How does a small helical protein grip a surface made mostly of β-strands? This site on proteasome assembly chaperone 3 from Zygosaccharomyces mixes tyrosine rings and greasy side chains with small hydroxyl-bearing ones. A binder has to cover the nonpolar surface while leaving the polar groups with partners, whether its own atoms or water.

The target's sequence is: MQTKTVSHTIETPLEAVQVLATLPANDSNKTPISITVSGSAGLACYHYAIPYRDDVVGSLMVDNANDAKRDITRQLATLIAKKYHRPCYVAYACANTEDQLLIIRQCIEFLKLHI

The starting minibinder, 74 residues long, is: NEEEEKEEYLKELFLTHLKVLSQLYKNQGISTEQAYKAGIKYIEHIYINFGIPPSLVESLKETLDKFIKALESQ

In silico complex, binder last:
């Protein structure tokens, strides 16, 4: 599986948030997508999602967090796996749970530019 | 054959999972215990959802053990 790594900074009211993504480098439809969203400090939630039939199966792999962080991580992993029909690995190691819609939207827009 | 291709793909996905865990260990400060638990949880997830043979489960567990030892030694 051939991949490329790209990064992006999201400006939020709380702090700048870094997005690090490992993306498909060729046209293979099997290559997974990996995303880490990180701030200056924060415990990671990590969720894995795989497309399966008409749905997505997934599980929380690392749980260090409150319900909001778990939800953001799961939503991102599920959305990306559905949109791109690929396995998706999402880590959310950012303290900002107040601006989740902004962060999710910017992650999706960033992926559109690179996939 | 199809079954061998599926198993090889699931092995590649597991190795990708370990790369993510390595990055979280290095950059986000998860412990080796958290990495181990996430490794086991992933193996259980693919076992339940994709029905891999027990021999593959044991092979993945052996790979996980080596990975954790490597993290501990840096």
């Amino acid at each position: 599986m051939q991949t490329k790594t790209v990064s992006h900074t999201i400006e939020t009211p709380l702090e700048a948030v870094q997005v690090l993504a490992t993306l498909p480098a060729n046209d293979s439809n099997k290559t997974p997508i990996s995303i880490t969203v990180s701030g200056s400090a924060g415990l990671a939630c990590y969720h894995y999602a795989i497309p399966y039939r008409d749905d997505v199966v997934g599980s929380l792999m690392v749980d260090n967090a409150n319900d909001a962080k778990r939800d953001i991580t799961r939503q991102l992993a599920t959305l990306i796996a559905k949109k791109y029909h690929r396995p998706c690995y999402v880590a959310y190691a950012c303290a900002n749970t107040e601006d989740q819609l902004l962060i999710i939207r910017q992650c999706i827009e960033f992926l559109k530019l690179h996939i | 054959n199809e079954e061998e291709e599926k198993e090889e793909y699931l092995k590649e996905l597991f190795l990708t999972h370990l790369k993510v865990l390595s990055q979280l260990y290095k950059n986000q400060g998860i412990s080796t215990e958290q990495a181990y638990k996430a490794g086991i949880k992933y193996i259980e997830h693919i076992y339940i959802n994709f029905g891999i043979p027990p021999s593959l489960v044991e092979s993945l567990k052996e790979t996980l053990d080596k990975f954790i030892k490597a993290l501990e030694s840096q």

Every structure and binding outcome here is a computational prediction, with no experimental measurement behind it.

Two binder helices face the site. On the first, H17, V20, L21 and L24 gather around the target's Y46. On the second, A38, K41 and Y42 rest against the target's M61, while H45 lies beside the target's Y48. Each variant carries one or more swaps and is compared with the template, meaning the best design so far.

Can you tell me how binding shifts, if at all, with A38V? It is predicted to shift sharply downward. The alanine on the second helix sits against the target's M61, whereas valine meets the target's Y46, and the binder's L21 loses its contact with that ring. The hydrogen bond from the binder's Y9 to the backbone of the target's K30 also goes. Despite new contacts elsewhere, a branched side chain seems too bulky here, and the starting design remains the template.

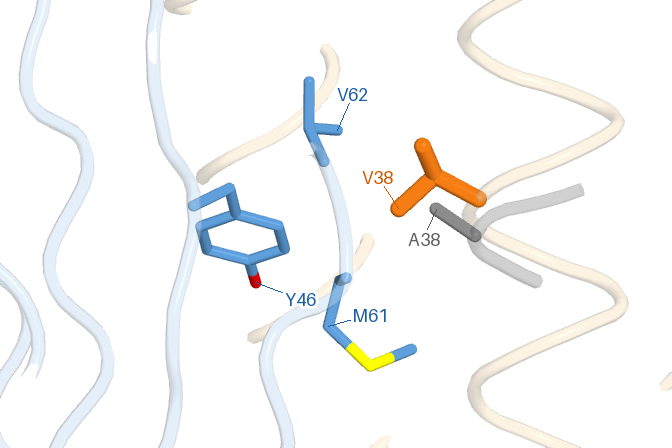
A38V beside the target's Y46, M61 and V62, with the old side chain in gray, the new one in orange and target residues in blue. Each close-up shows one of several predicted models, with close polar atoms joined by dashes; the text follows the consensus of the predictions, so the two can differ.

How does A38M alter the interaction between binder and target? The modelled interaction is greatly diminished. Methionine reaches the target's Y46 and V62, but the binder again loses the L21 contact and the Y9 hydrogen bond. Since a flexible side chain fails much as a branched one does, size is the likely problem, and alanine stays.

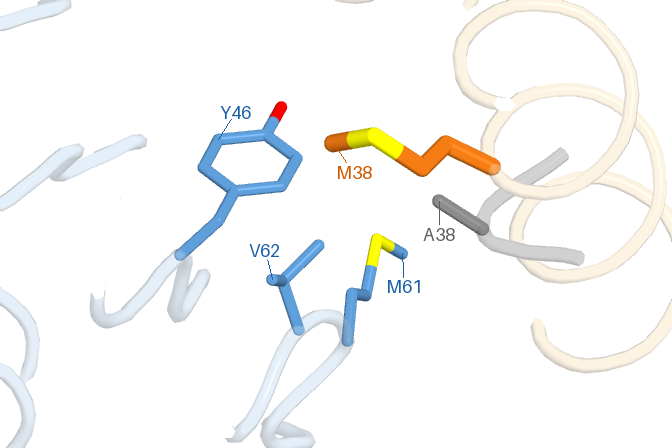
A38M with the target's Y46, M61 and V62.

Does Q28F affect how the binder binds? It seems to: predicted binding improves. Glutamine, at the end of the first helix, touches the target's A93, and phenylalanine keeps that contact while extending over the target's T36 and S38. Such short side chains plausibly leave a shallow space that a flat ring can cover. Q28F joins the template.

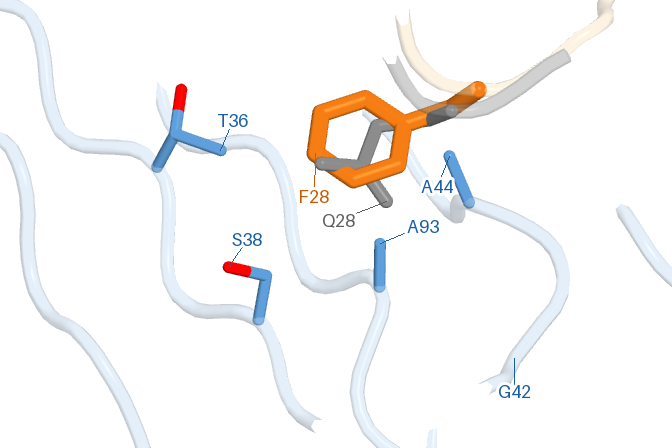
Q28F with the target's T36, S38, A44 and A93.

Does L21M strengthen the binder's hold on the target? No, computed binding gets weaker. Both side chains touch the target's Y46, but with methionine the binder's loop residue I30 loses contact with the target's V62. Leucine's branched shape may support the local packing better than a longer, more flexible chain, and it is retained.

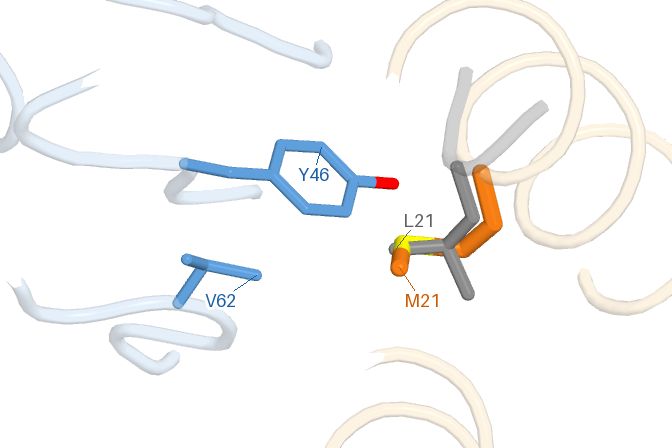
L21M with the target's Y46 and V62.

Which way does binding shift, if at all, with Y9I+I30L? The prediction shifts downward. Isoleucine at position 9 gives up tyrosine's hydrogen bond to the backbone of the target's K30 and only grazes that residue, while the binder's L13 leaves the target's P32. In the loop, leucine keeps the target's V62 and adds its L43. The losses around position 9 may outweigh that gain, but neither swap is tested alone, and neither is kept.

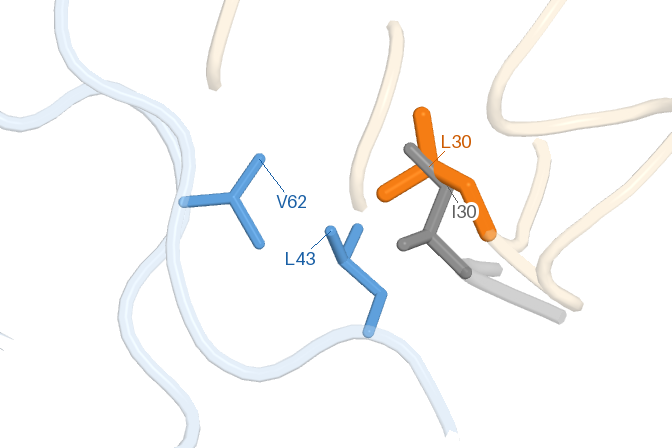
I30L with the target's L43 and V62.

What does L21I+F28W do to the interaction? It is much diminished in the model. Isoleucine scarcely reaches the target's Y46, and tryptophan keeps the target's S38 and A93 but loses T36. Moving leucine's branch point may loosen one patch while a larger ring fits the other less well, though their shares of the loss cannot be separated. The template is unchanged.

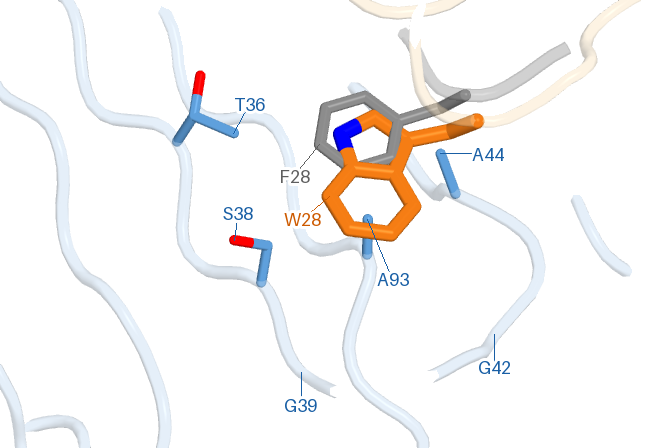
F28W with the target's T36, S38, A44 and A93.

Would you expect L10M to affect binding? It appears to: computed binding improves. Neither leucine nor methionine at this first-helix position makes a lasting contact with the target, so the contacts do not explain the gain. An effect on the binder's own packing is possible, but that is a guess. L10M is carried forward alongside Q28F.

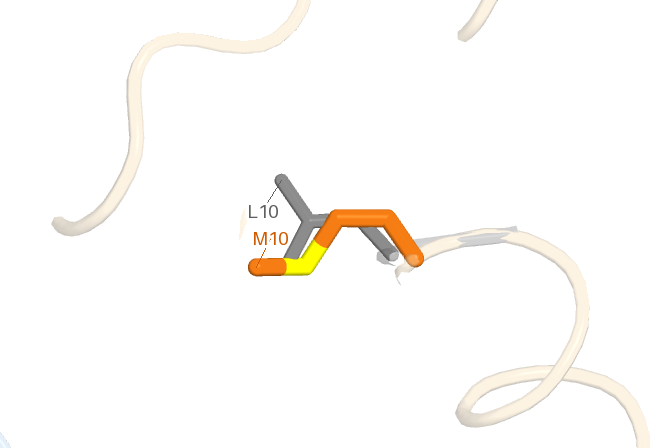
L10M, with no target residue close enough to be drawn.

Does E12F tighten the binder's grip? No, predicted binding stays roughly where it was. Glutamate on the first helix lies against the target's M1, and phenylalanine reaches both M1 and P32. However, the binder's T16 loses its own contact with P32, so the ring may largely be taking over a neighbour's job. The template keeps E12.

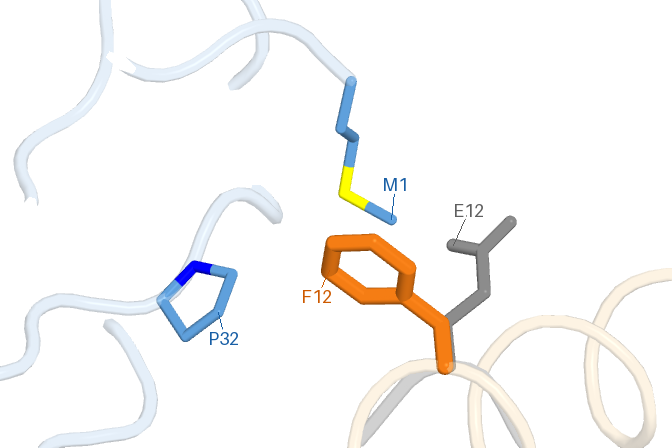
E12F with the target's M1 and P32.

Could you say how binding shifts, if at all, with Y9R+K41N? It shifts far downward in the prediction. Arginine still touches the target's K30 and asparagine still touches the target's M61, but the original hydrogen bonds, to the target's backbone at K30 and L60 respectively, are gone. The binder's E12 also leaves the target's M1. Those bonds may help position the helices, although the pairing hides which swap costs more. Both are dropped.

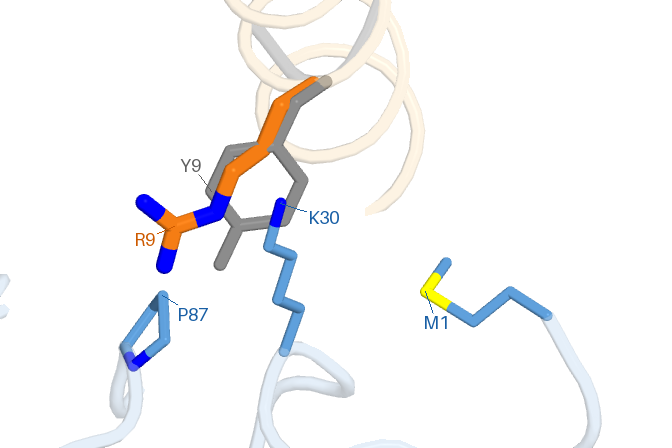
Y9R with the target's M1, K30 and P87.

How does F28Y change the interaction? The computed interaction is essentially unaltered. Tyrosine covers the target's T36, S38 and A93 just as phenylalanine does, and its hydroxyl picks up no hydrogen bond to the target. Some contacts rearrange elsewhere, but the shared ring seems to do the local work. F28 stays.

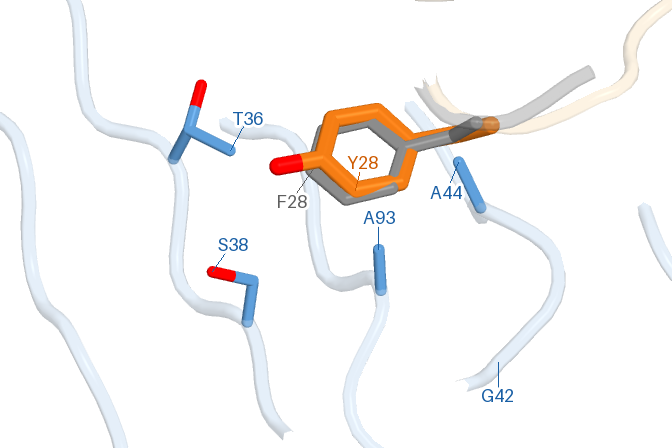
F28Y with the target's T36, S38, A44 and A93.

Can you tell whether L21F affects binding? It seems to: modelled binding weakens greatly. Phenylalanine keeps leucine's contact with the target's Y46 and adds the target's V62, so the contacts alone do not account for the drop. The rigid ring may crowd a space that leucine already fills, and the template keeps L21. Touching more residues need not mean fitting better.

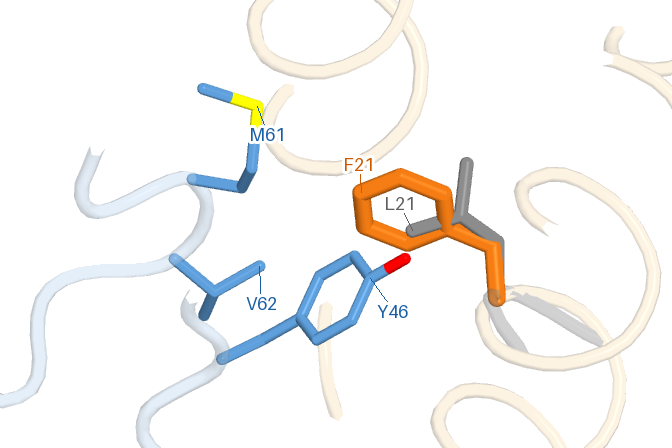
L21F with the target's Y46, M61 and V62.

Does V20A strengthen the hold on the target? No, binding is predicted to get weaker. Alanine on the first helix still touches the target's Y46, but it offers less nonpolar surface, and the binder's T16 slips off the target's P32. Thinner packing against the tyrosine is a reasonable explanation, and the swap is discarded.

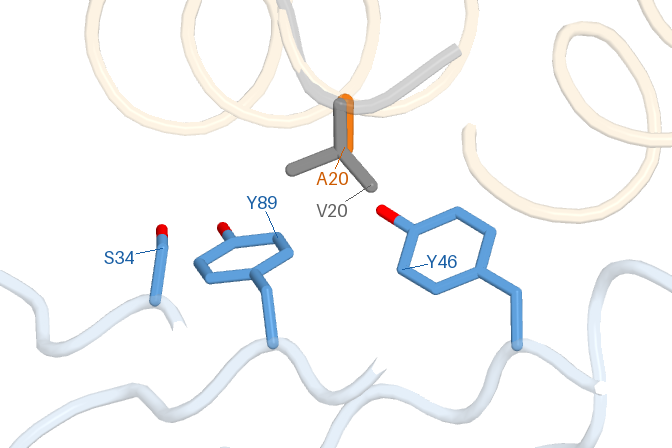
V20A with the target's S34, Y46 and Y89.

How does binding shift, if at all, with E12K? It hardly shifts in the model. Lysine rests against the target's M1 as glutamate does. With negative, positive and aromatic side chains all faring alike, this position appears to care little about charge. The template stands.

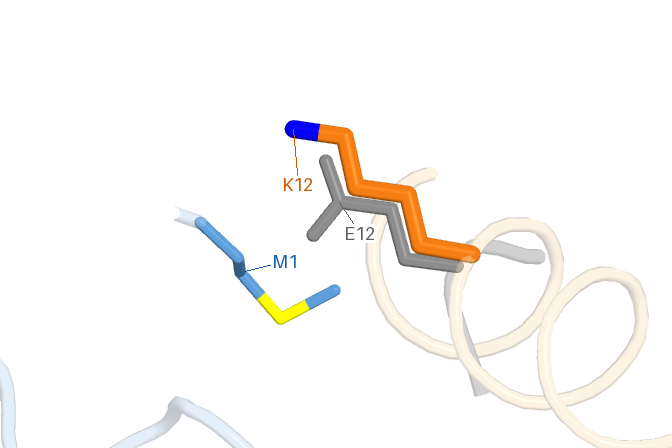
E12K with the target's M1.

What happens to the interaction with H17F? It is predicted to remain about the same. Histidine on the first helix hydrogen-bonds to the target's Y46 and lies against both Y46 and M61. Phenylalanine keeps that packing, adds the target's Y89, and has a backbone hydrogen bond to Y46, while the binder's L13 loses its backbone bond to Y89. The gains and losses may cancel, and H17 is retained.

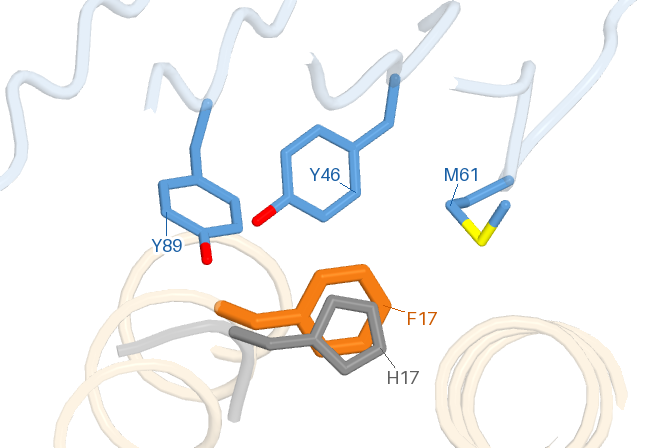
H17F with the target's Y46, M61 and Y89.

Does F28E+I46F make a difference to binding? It doesn't appear to, by the prediction. Glutamate gives up the ring's broad coverage but hydrogen-bonds to the target's S38 and still touches A93. On the second helix, where isoleucine only brushes the target's Y48, phenylalanine settles against Y48 and I50. Both swaps could be neutral, or one could offset the other. Neither enters the template.

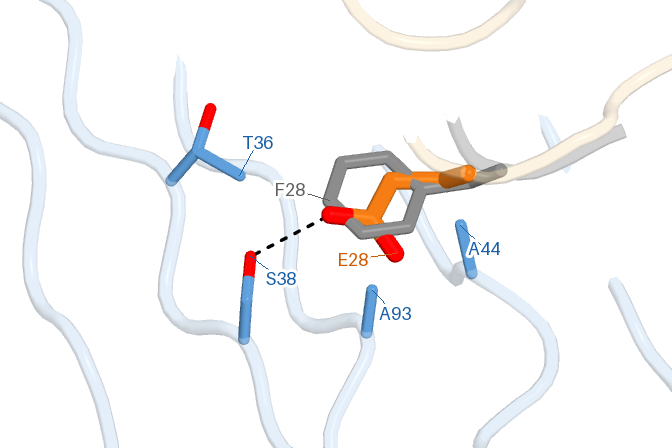
F28E with the target's T36, S38, A44 and A93.

Does E12S+L21N give the binder a firmer hold? No, computed binding gets far weaker. Serine loses the contact with the target's M1, asparagine hardly meets the target's Y46, and the binder's Y9 loses its hydrogen bond. Position 12 has been tolerant and position 21 sensitive, so suspicion falls on replacing leucine with a polar group, though this pair cannot prove it. The template keeps both original residues.

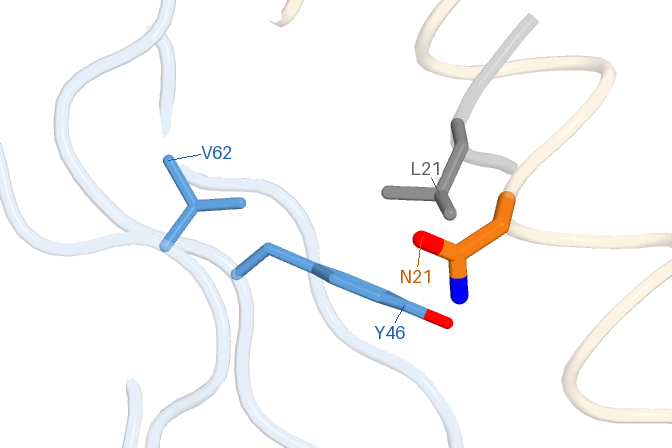
L21N with the target's Y46 and V62.

Can you say which way F50Y moves binding, if at all? Predicted binding stays about level. Phenylalanine on the second helix touches the target's I50, Y52 and V57, whereas tyrosine keeps only I50. New contacts elsewhere, including the binder's N49 against that same isoleucine, may compensate. F50 stays in the template.

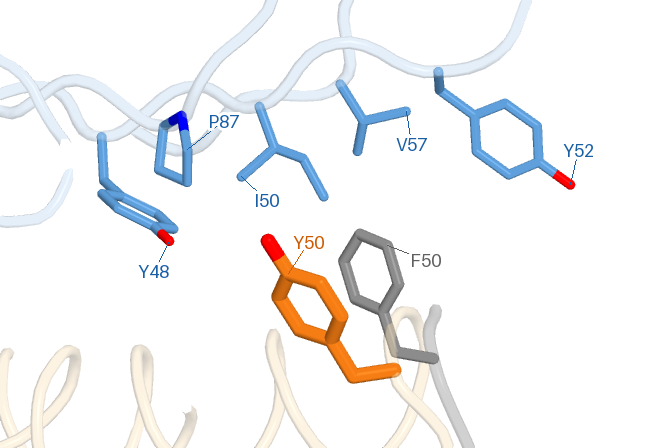
F50Y with the target's Y48, I50, Y52 and V57.

How does Y42I alter the interaction? The modelled interaction is severely diminished. Tyrosine on the second helix lies against the target's Y48 and M61 and hydrogen-bonds to its Y89, while isoleucine retains only M61. The binder's H17 also shifts its packing from the target's Y46 and M61 to Y48 and Y89. A shorter side chain with no hydroxyl apparently cannot bridge these strands, so Y42 is kept.

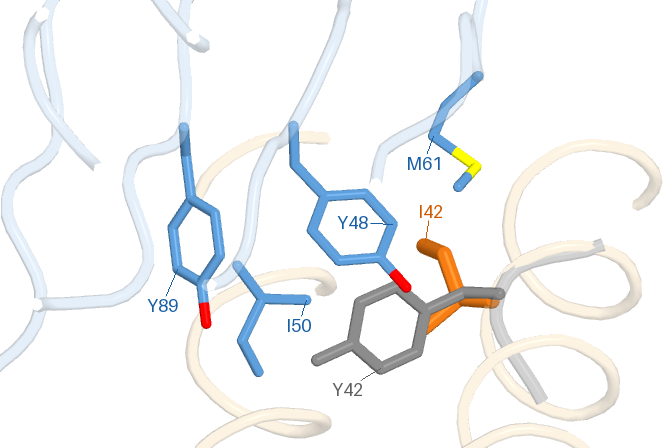
Y42I with the target's Y48, I50, M61 and Y89.

Does V20I+H45D affect how the binder binds? It seems to: predicted binding improves. Isoleucine keeps valine's contact with the target's Y46 and also reaches Y89, which fits the earlier suggestion that nonpolar bulk is useful here. Aspartate preserves histidine's hydrogen bond and packing with the target's Y48, and trades its other contacts along the target's V57, G58 and S59 for a hydrogen bond to S59. A carboxylate is a natural partner for tyrosine and serine hydroxyls. Neither swap can be credited alone, and both join the template.

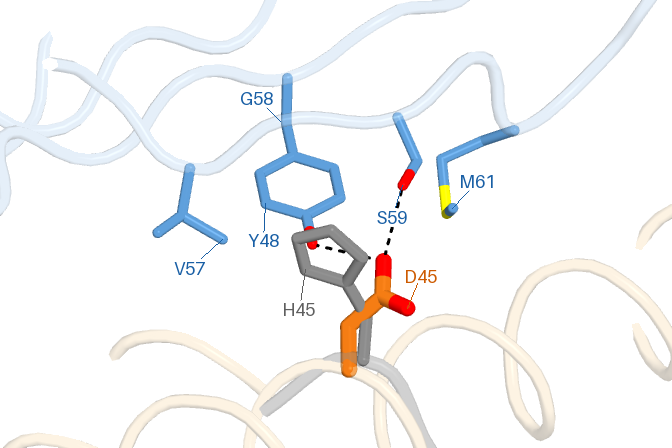
H45D with the target's Y48, V57, G58 and S59.

The best design overall carries L10M+V20I+Q28F+H45D. It is predicted to bind far better than the starting design, and its interface is modelled with confidence.

Its sequence is: NEEEEKEEYMKELFLTHLKILSQLYKNFGISTEQAYKAGIKYIEDIYINFGIPPSLVESLKETLDKFIKALESQ

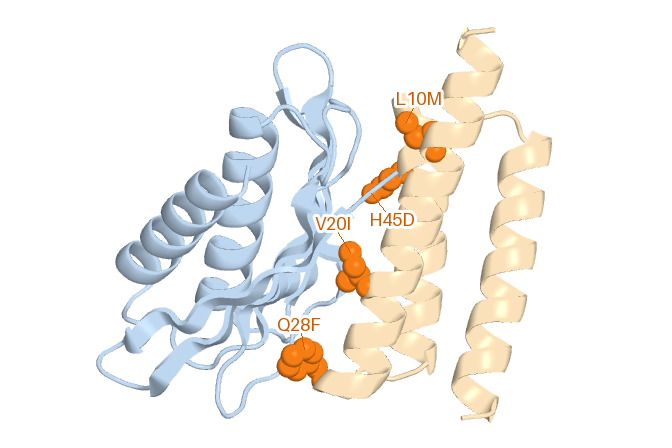
The whole final complex, with the target in pale blue, the binder in pale orange and the side chains that differ from the start as orange spheres.

So what does this target want from a binder? The predictions favor closely fitted nonpolar packing around the target's Y46 and M61. On the binder, that means leucine at 21, a small alanine at 38, a ring such as histidine at 17, and a branched hydrophobic residue at 20. They also favor phenylalanine or tyrosine at 28 to cover the target's T36, S38 and A93, and methionine at 10 for reasons the interface does not reveal.

Around that core, the favored polar groups have definite partners. The binder's Y42 bonds to the target's Y89, its Y9 to the target's backbone at K30, and its D45, tested only together with I20, to the target's Y48 and S59. Binder position 12 accepts quite different side chains, and position 50 takes either phenylalanine or tyrosine.

The predictions argue against enlarging residue 38, reshaping residue 21, shrinking residue 20 or replacing the tyrosine at 42 with a shorter aliphatic side chain. Less certainly, since the evidence comes from paired swaps, they also argue against giving up Y9. At this site, the fit of a side chain appears to matter more than how many neighbours it touches.